# Side-chain changes at the interface of a minibinder with a thioredoxin-like protein

The target was a thioredoxin-like fold domain-containing protein.

Target sequence: MTKQNIKVLGSGCATCETLYNKVLAVAKEIEPTTEVEYSTDISKIVELGAMSSPVFAINDKIITAGRIPDDEEIKTAILENSKI

Starting minibinder sequence: SKYARIIDEVIDEILDEFPDISEADAEYIRAQLAKFVAKHAEKEPGWARRHRRLLRRLWRRFGGPPASEDERRTRIAFAALLKFVEKAEAAEQ

Backbone model:
């Protein structure tokens, strides 16, 4: 059984909030009960080893860092990591 | 606590190095330092040295100007974390 843990990490600036809102909207379009963790805890970025921010991660795997993906890229990542 | 004093020193240095940061940014950085202390300080032997090595490696890989305000804040927070672990390591070694 595969569980997904969707996270958006950043410093809390407008870019990070934009990423979070975009990821949340796409995630809820796929499954309305989906939760997305939003964190401004920089140590989490360090622990993942990310070199840029904001970070979009699923199951502790970095999907994007330092940019905001488009809706299709987000949807693909969620579907690929949301299997049973 | 000894870490509270180190945090104050780091914040003073950050304000000197980045005089254009906002009060909100400084408070964000202070909060990050406090969270880091709660999460990592003294949890295992050599905690400060290991984080210093990781943070120095990450810091060296930043190139050019930051691409966004979020990345700039993150880089300044990384710099603050690095300063903190260096001071904490020196205080305990």
């Amino acid at each position: 059984m595969t569980k997904q843990n969707i996270k958006v990490l950043g410093s809390g600036c407008a870019t990070c909030e934009t990423l979070y809102n975009k990821v949340l909207a796409v995630a809820k379009e796929i499954e309305p009960t989906t939760e997305v963790e939003y964190s401004t805890d920089i140590s989490k970025i360090v622990e993942l080893g990310a070199m840029s921010s904001p970070v979009f991660a699923i199951n502790d795997k970095i999907i994007t860092a330092g940019r905001i993906p488009d809706d299709e890229e987000i949807k693909t990542a969620i579907l690929e990591n949301s299997k049973i | 606590s000894k870490y509270a004093r180190i945090i104050d020193e780091v914040i003073d240095e950050i304000l000197d190095e980045f005089p254009d940061i906002s009060e909100a940014d400084a408070e964000y950085i202070r909060a990050q330092l406090a969270k880091f202390v709660a999460k990592h300080a003294e949890k295992e032997p050599g905690w400060a040295r290991r984080h210093r090595r990781l943070l120095r490696r990450l810091w060296r890989r930043f190139g050019g100007p930051p691409a966004s305000e979020d990345e700039r804040r993150t880089r300044i927070a990384f710099a603050a974390l690095l300063k903190f672990v260096e001071k904490a390591e020196a205080a305990e070694q």

All structures and effects described here came from computation, and none was measured in an experiment.

## Helix 2 and the start of helix 4

The first round introduced Q32F in binder helix 2, and predicted binding was weaker. Q32 had rested against target I42 and hydrogen-bonded to the backbone of target T40 and I42. A phenyl ring cannot form such bonds, which may explain the loss, although the variant could not be placed reliably on the target.

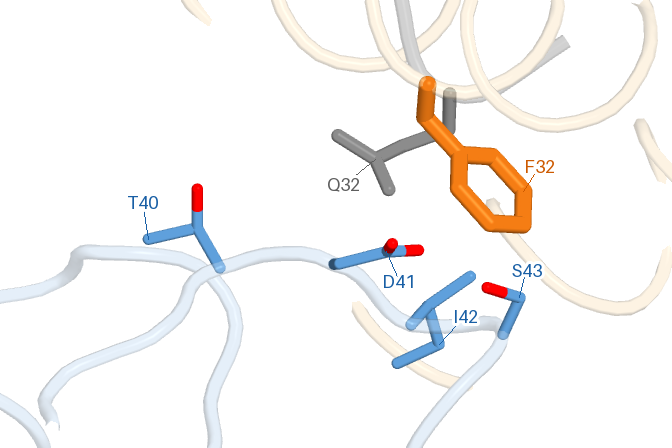
Q32F beside target T40, D41, I42 and S43, with the old side chain in gray, the new one in orange and target residues in blue. Each close-up shows one of several predicted models, with close polar atoms joined by dashes; the description keeps to bonds found in a majority of the models.

D70Y/R73L, in binder helix 4, was computed to be unfavorable. D70 had hydrogen-bonded to target S11 and S53, while R73 lay against target S11 and C13. Both mutations put greasier side chains on a polar surface, but the binding mode was uncertain and neither could be blamed individually.

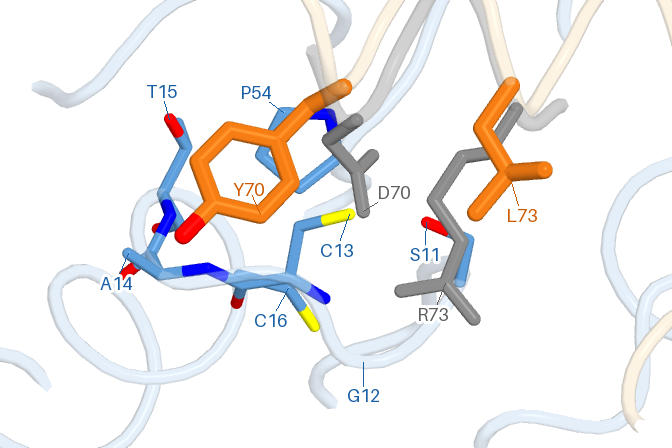
D70Y/R73L laid onto the earlier design's pose, near target S11 to C16 and P54.

E69D/E71D shortened two acidic side chains in the same helix and came out far ahead in the prediction. D69 kept the contact with target C13 and added hydrogen bonds to the target's T15 side chain and A14 and T15 backbone. Where E71 had only grazed target S52 and S53, D71 lay against S52 and hydrogen-bonded with S53. Nearby, binder A67 reached target G66, and binder S68 engaged target T15 and S53.

The shorter side chains probably let this segment seat closely, with D69 placed where exposed backbone amides at the start of a target helix would welcome a carboxylate. The pair was carried forward together.

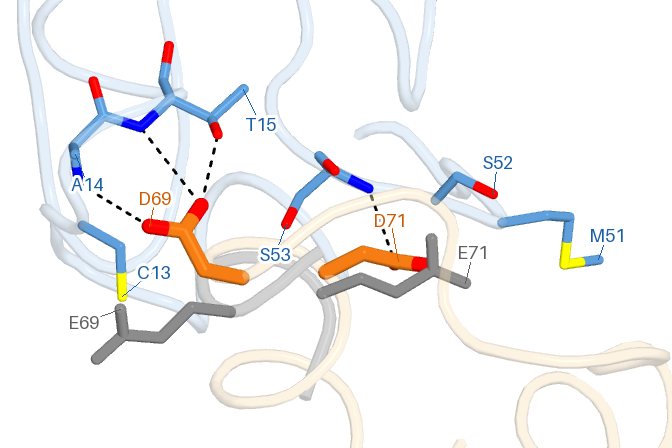
E69D/E71D with target C13, A14, T15, M51, S52 and S53.

With Y28H/D69E, predicted binding was greatly reduced relative to this new design. In helix 2, Y28 had touched target S11 and T40 and hydrogen-bonded to the T40 backbone. Histidine has a shorter reach, and glutamate might overshoot the site that D69 occupied. No dependable model of the complex emerged, and the two effects could not be separated.

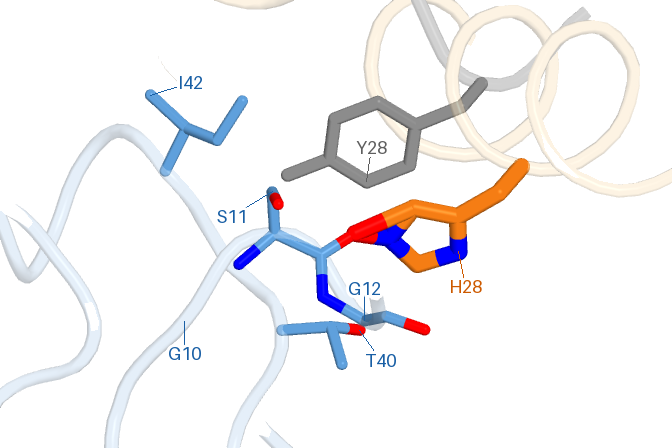
The Y28H mutation of Y28H/D69E, near target G10, S11, G12, T40 and I42.

## Helix 3 and the target's V46 surface

H51W, in binder helix 3, was expected to enhance affinity. The histidine had made no persistent contact, whereas tryptophan lay against target V46 and E47, plausibly burying more of this helical surface under its larger ring. Binder K39 also moved its salt bridge from target E47 to D41, and binder H40 gained a hydrogen bond to target S43. W51 joined D69 and D71 in the best design so far.

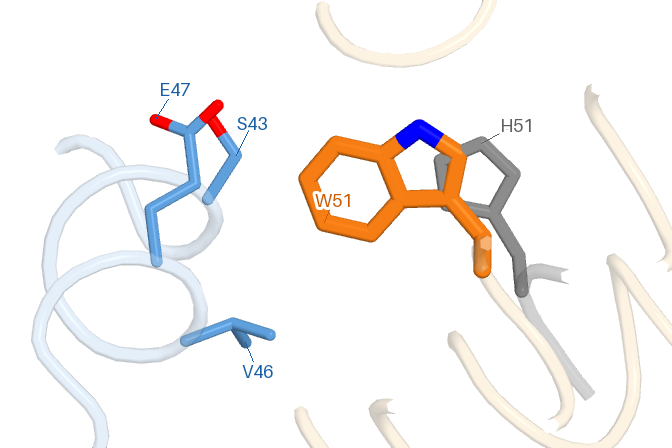
H51W beside target S43, V46 and E47.

## Helix 4 and the loops around target S11 and S53

D69L/D70N came out behind in the prediction. By this stage binder D70 was nestled among target G10, S11, C13, C16 and P54, hydrogen-bonding to the target backbone from S11 to C13 and to the S11 and S53 side chains. In the variant the binder shifted: L69 moved to target S52 and G66, and N70 to target M51, S52 and S53. Removing both carboxylates apparently released the binder's hold on the target loop around C13.

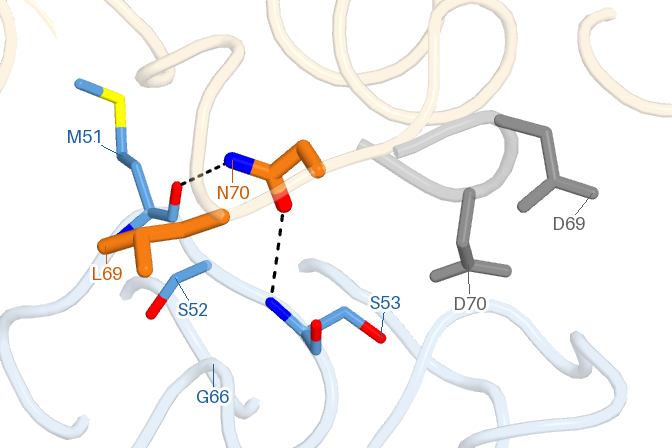
D69L/D70N with target M51, S52, S53 and G66, the old binder laid onto the new pose.

For D70T alone, predicted binding was much weaker. Threonine touched only target C13 and kept none of the aspartate's hydrogen bonds, while binder A67 and S68 lost contacts with target G66 and T15. A short, neutral side chain seemed unable to replace a carboxylate among the loop's amides.

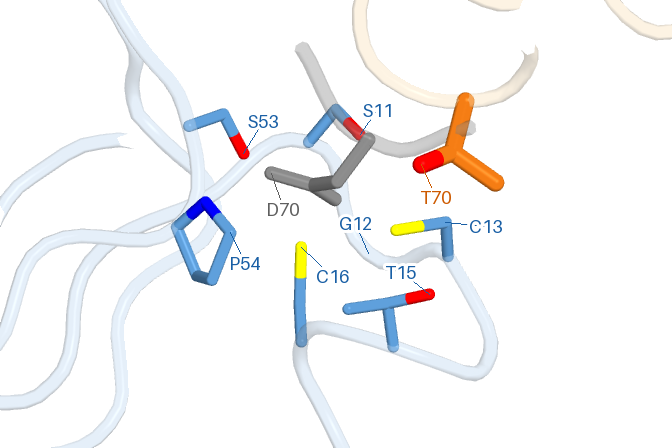
D70T among target S11, G12, C13, T15, C16, S53 and P54.

D70E preserved the charge and was computed to be strongly unfavorable. Glutamate hydrogen-bonded to target S11 and T15, but lost the bonds to the loop backbone and to target S53. Binder A67 and S68 again lost contacts. The site therefore appeared to require the length of aspartate as well as its charge.

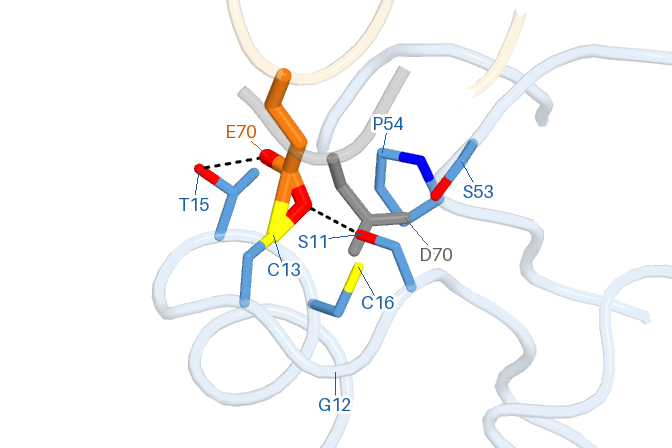
D70E among target S11, G12, C13, T15, C16, S53 and P54.

## Side chains along helices 3 and 4

F78Y, in helix 4, left predicted binding essentially unchanged. F78 had lain against target I42, I45 and V46. Tyrosine retained I42 and V46 and exchanged the I45 contact for a hydrogen bond to the target A50 backbone, apparently an even trade. The design kept phenylalanine.

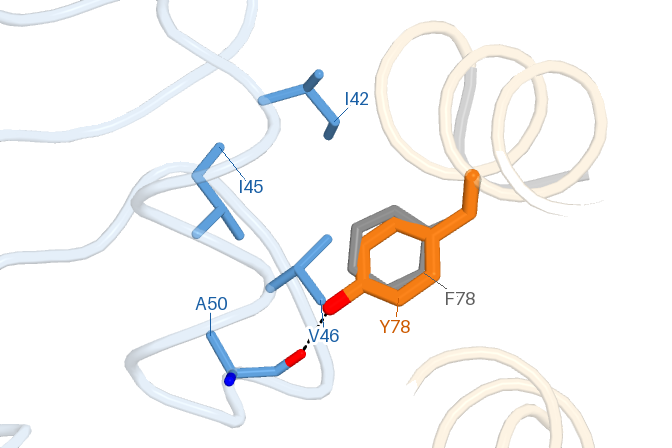
F78Y with target I42, I45, V46 and A50.

R73G was expected to reduce affinity sharply. Arginine had covered target S11 and C13 and hydrogen-bonded to the S11 backbone, whereas glycine made no lasting contact. Binder A67 and S68 also lost contacts, and new ones from binder L58, W59 and F78 to target M51 did not compensate. Glycine may additionally have loosened helix 4.

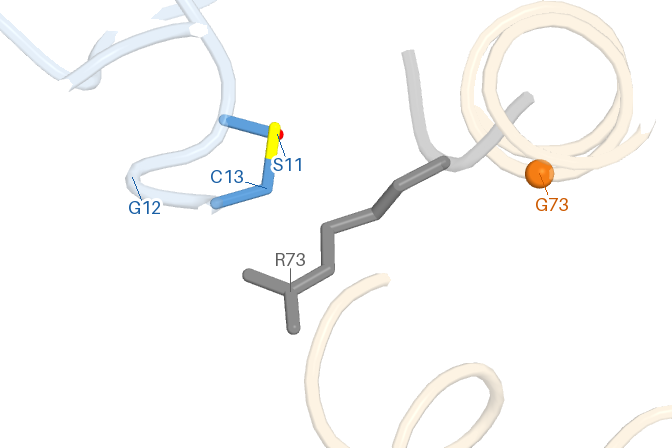
R73G beside target S11, G12 and C13.

L58I, in helix 3, was computed to be about neutral and was not adopted. Leucine had touched target V46 and G49, and isoleucine touched only V46, suggesting that hydrophobic cover of the valine mattered more than reaching the glycine.

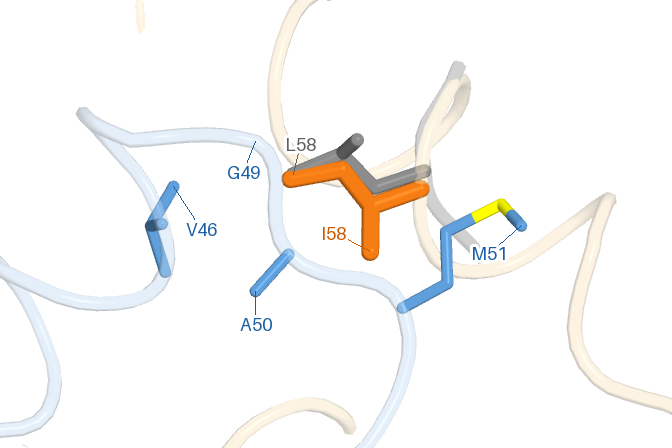
L58I with target V46, G49, A50 and M51.

R73Y came out far behind in the prediction. Despite its size, tyrosine held no stable contact with the target. Binder Y28 lost its hydrogen bond to target T40, and binder K39 came close to the like-charged target K44. Together with R73G, this suggested that the position depended on the flexible reach and hydrogen bonding of arginine, for which bulk was no substitute.

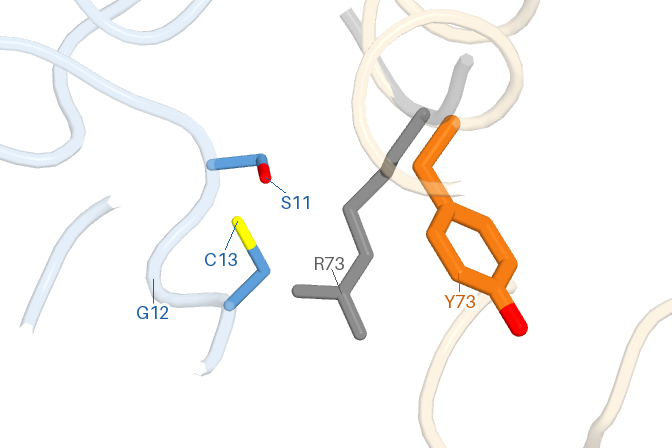
R73Y beside target S11, G12 and C13.

D71E restored the starting residue, and predicted binding was reduced. Glutamate hydrogen-bonded to target S52 but gave up the aspartate's bonds with target S53, while binder A67 and S68 lost their interactions with target G66 and the S53 backbone. This isolated a contribution from D71 to the earlier pair, probably because the shorter side chain allowed a closer approach.

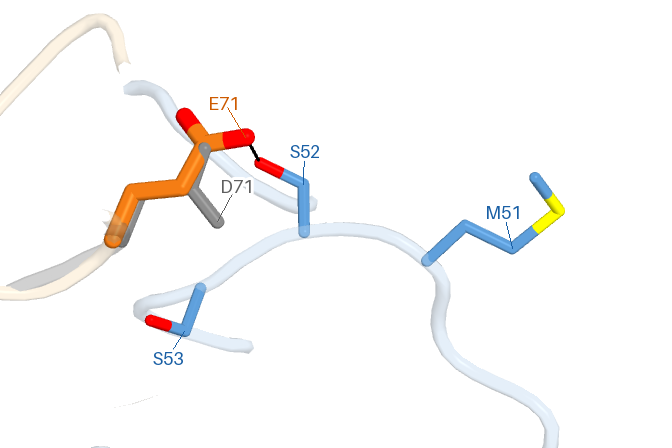
D71E with target M51, S52 and S53.

With T74M, in helix 4, predicted binding was about the same. Threonine had hydrogen-bonded to target S11 and S53 and touched I42. Methionine lay against target I42, S52 and S53, its added packing perhaps offsetting the missing hydrogen bonds. Threonine was retained.

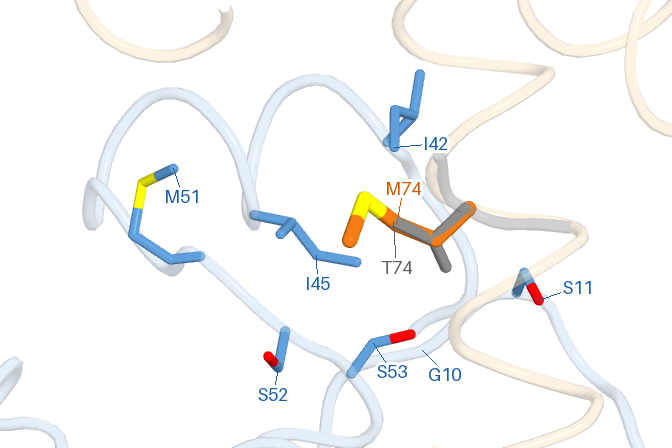
T74M among target G10, S11, I42, I45, M51, S52 and S53.

L54V, in helix 3, was computed to be unfavorable. Leucine had rested on target V46, which the shorter valine hardly reached. Binder W51 also came away from target V46 and E47, and binder H40 lost its bond to target S43. L54 thus seemed to support its neighbors' contacts as well as making its own.

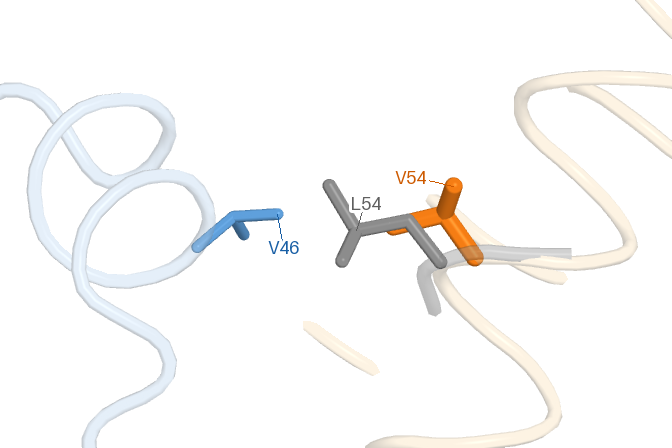
L54V beside target V46.

## The loop before helix 4

For S68N, in this binder loop, predicted binding was stronger. Asparagine preserved the serine's contact with target T15 and its hydrogen bond to the target S53 backbone, and added a bond to the target G66 backbone. Bridging these two target loops with an amide apparently outweighed the lost contact between binder A67 and target G66. N68 was added to the best design so far.

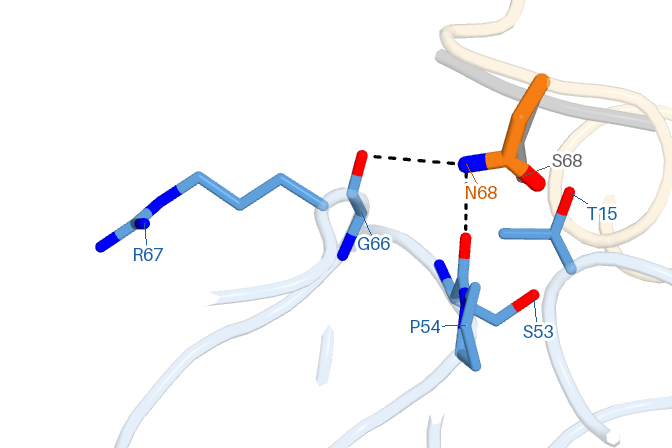
S68N with target T15, S53, P54, G66 and R67.

N68F/L81S was expected to reduce affinity severely. Phenylalanine could not reproduce the asparagine's hydrogen bonds. L81, in helix 4, had only brushed target I42 and V46, though serine there might have weakened the binder's own packing. Without a trustworthy structure of the complex, the loss could not be assigned to either mutation.

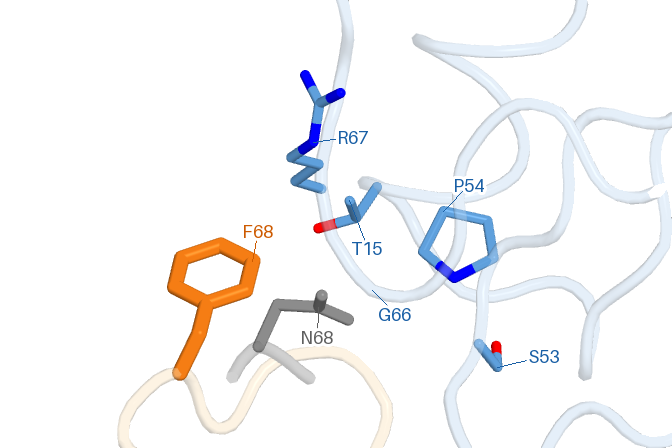
The N68F mutation of N68F/L81S, near target T15, S53, P54, G66 and R67.

## What the target favors

The best design overall carried H51W/S68N/E69D/E71D. Its predicted binding was much stronger than that of the starting design, and its interface was modelled with confidence.

Final sequence: SKYARIIDEVIDEILDEFPDISEADAEYIRAQLAKFVAKHAEKEPGWARRWRRLLRRLWRRFGGPPANDDDRRTRIAFAALLKFVEKAEAAEQ

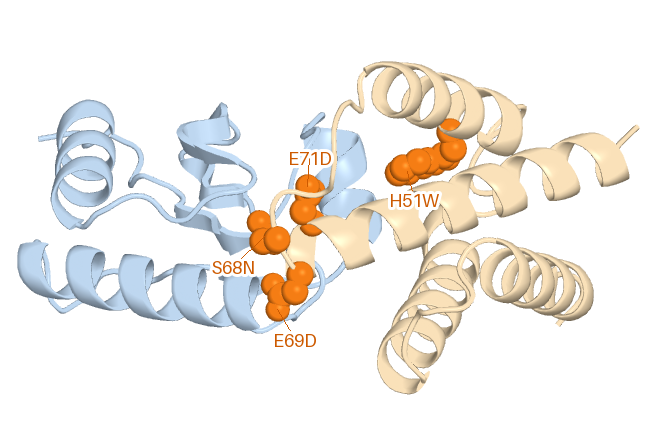
The final complex, with the target in pale blue, the binder in pale orange and side chains that differ from the start as orange spheres.

The predictions favored short polar side chains around the start of binder helix 4, fitted to exposed target backbone. Aspartate was preferred at binder position 70, against target S11 to C13, and at position 71, against target S53. Binder D69 bonded to target A14 and T15, although it was never tested alone. Asparagine at binder position 68 bridged target S53 and G66, and arginine at 73 covered target S11 and C13.

Around target V46, the predictions favored hydrophobic side chains with enough reach, notably binder W51 and L54. Binder positions 58, 74 and 78 tolerated isoleucine, methionine and tyrosine, respectively, without gain. In helix 2, Q32 and, less certainly, Y28 appeared worth keeping for their hydrogen bonds to the target backbone around T40.

The changes to avoid, by these predictions, were lengthening binder D70 or D71, removing the charge of D70, shortening L54, and replacing R73 with glycine or tyrosine. Aromatic rings in place of polar side chains that bonded to the target backbone were also disfavored in every variant that contained them.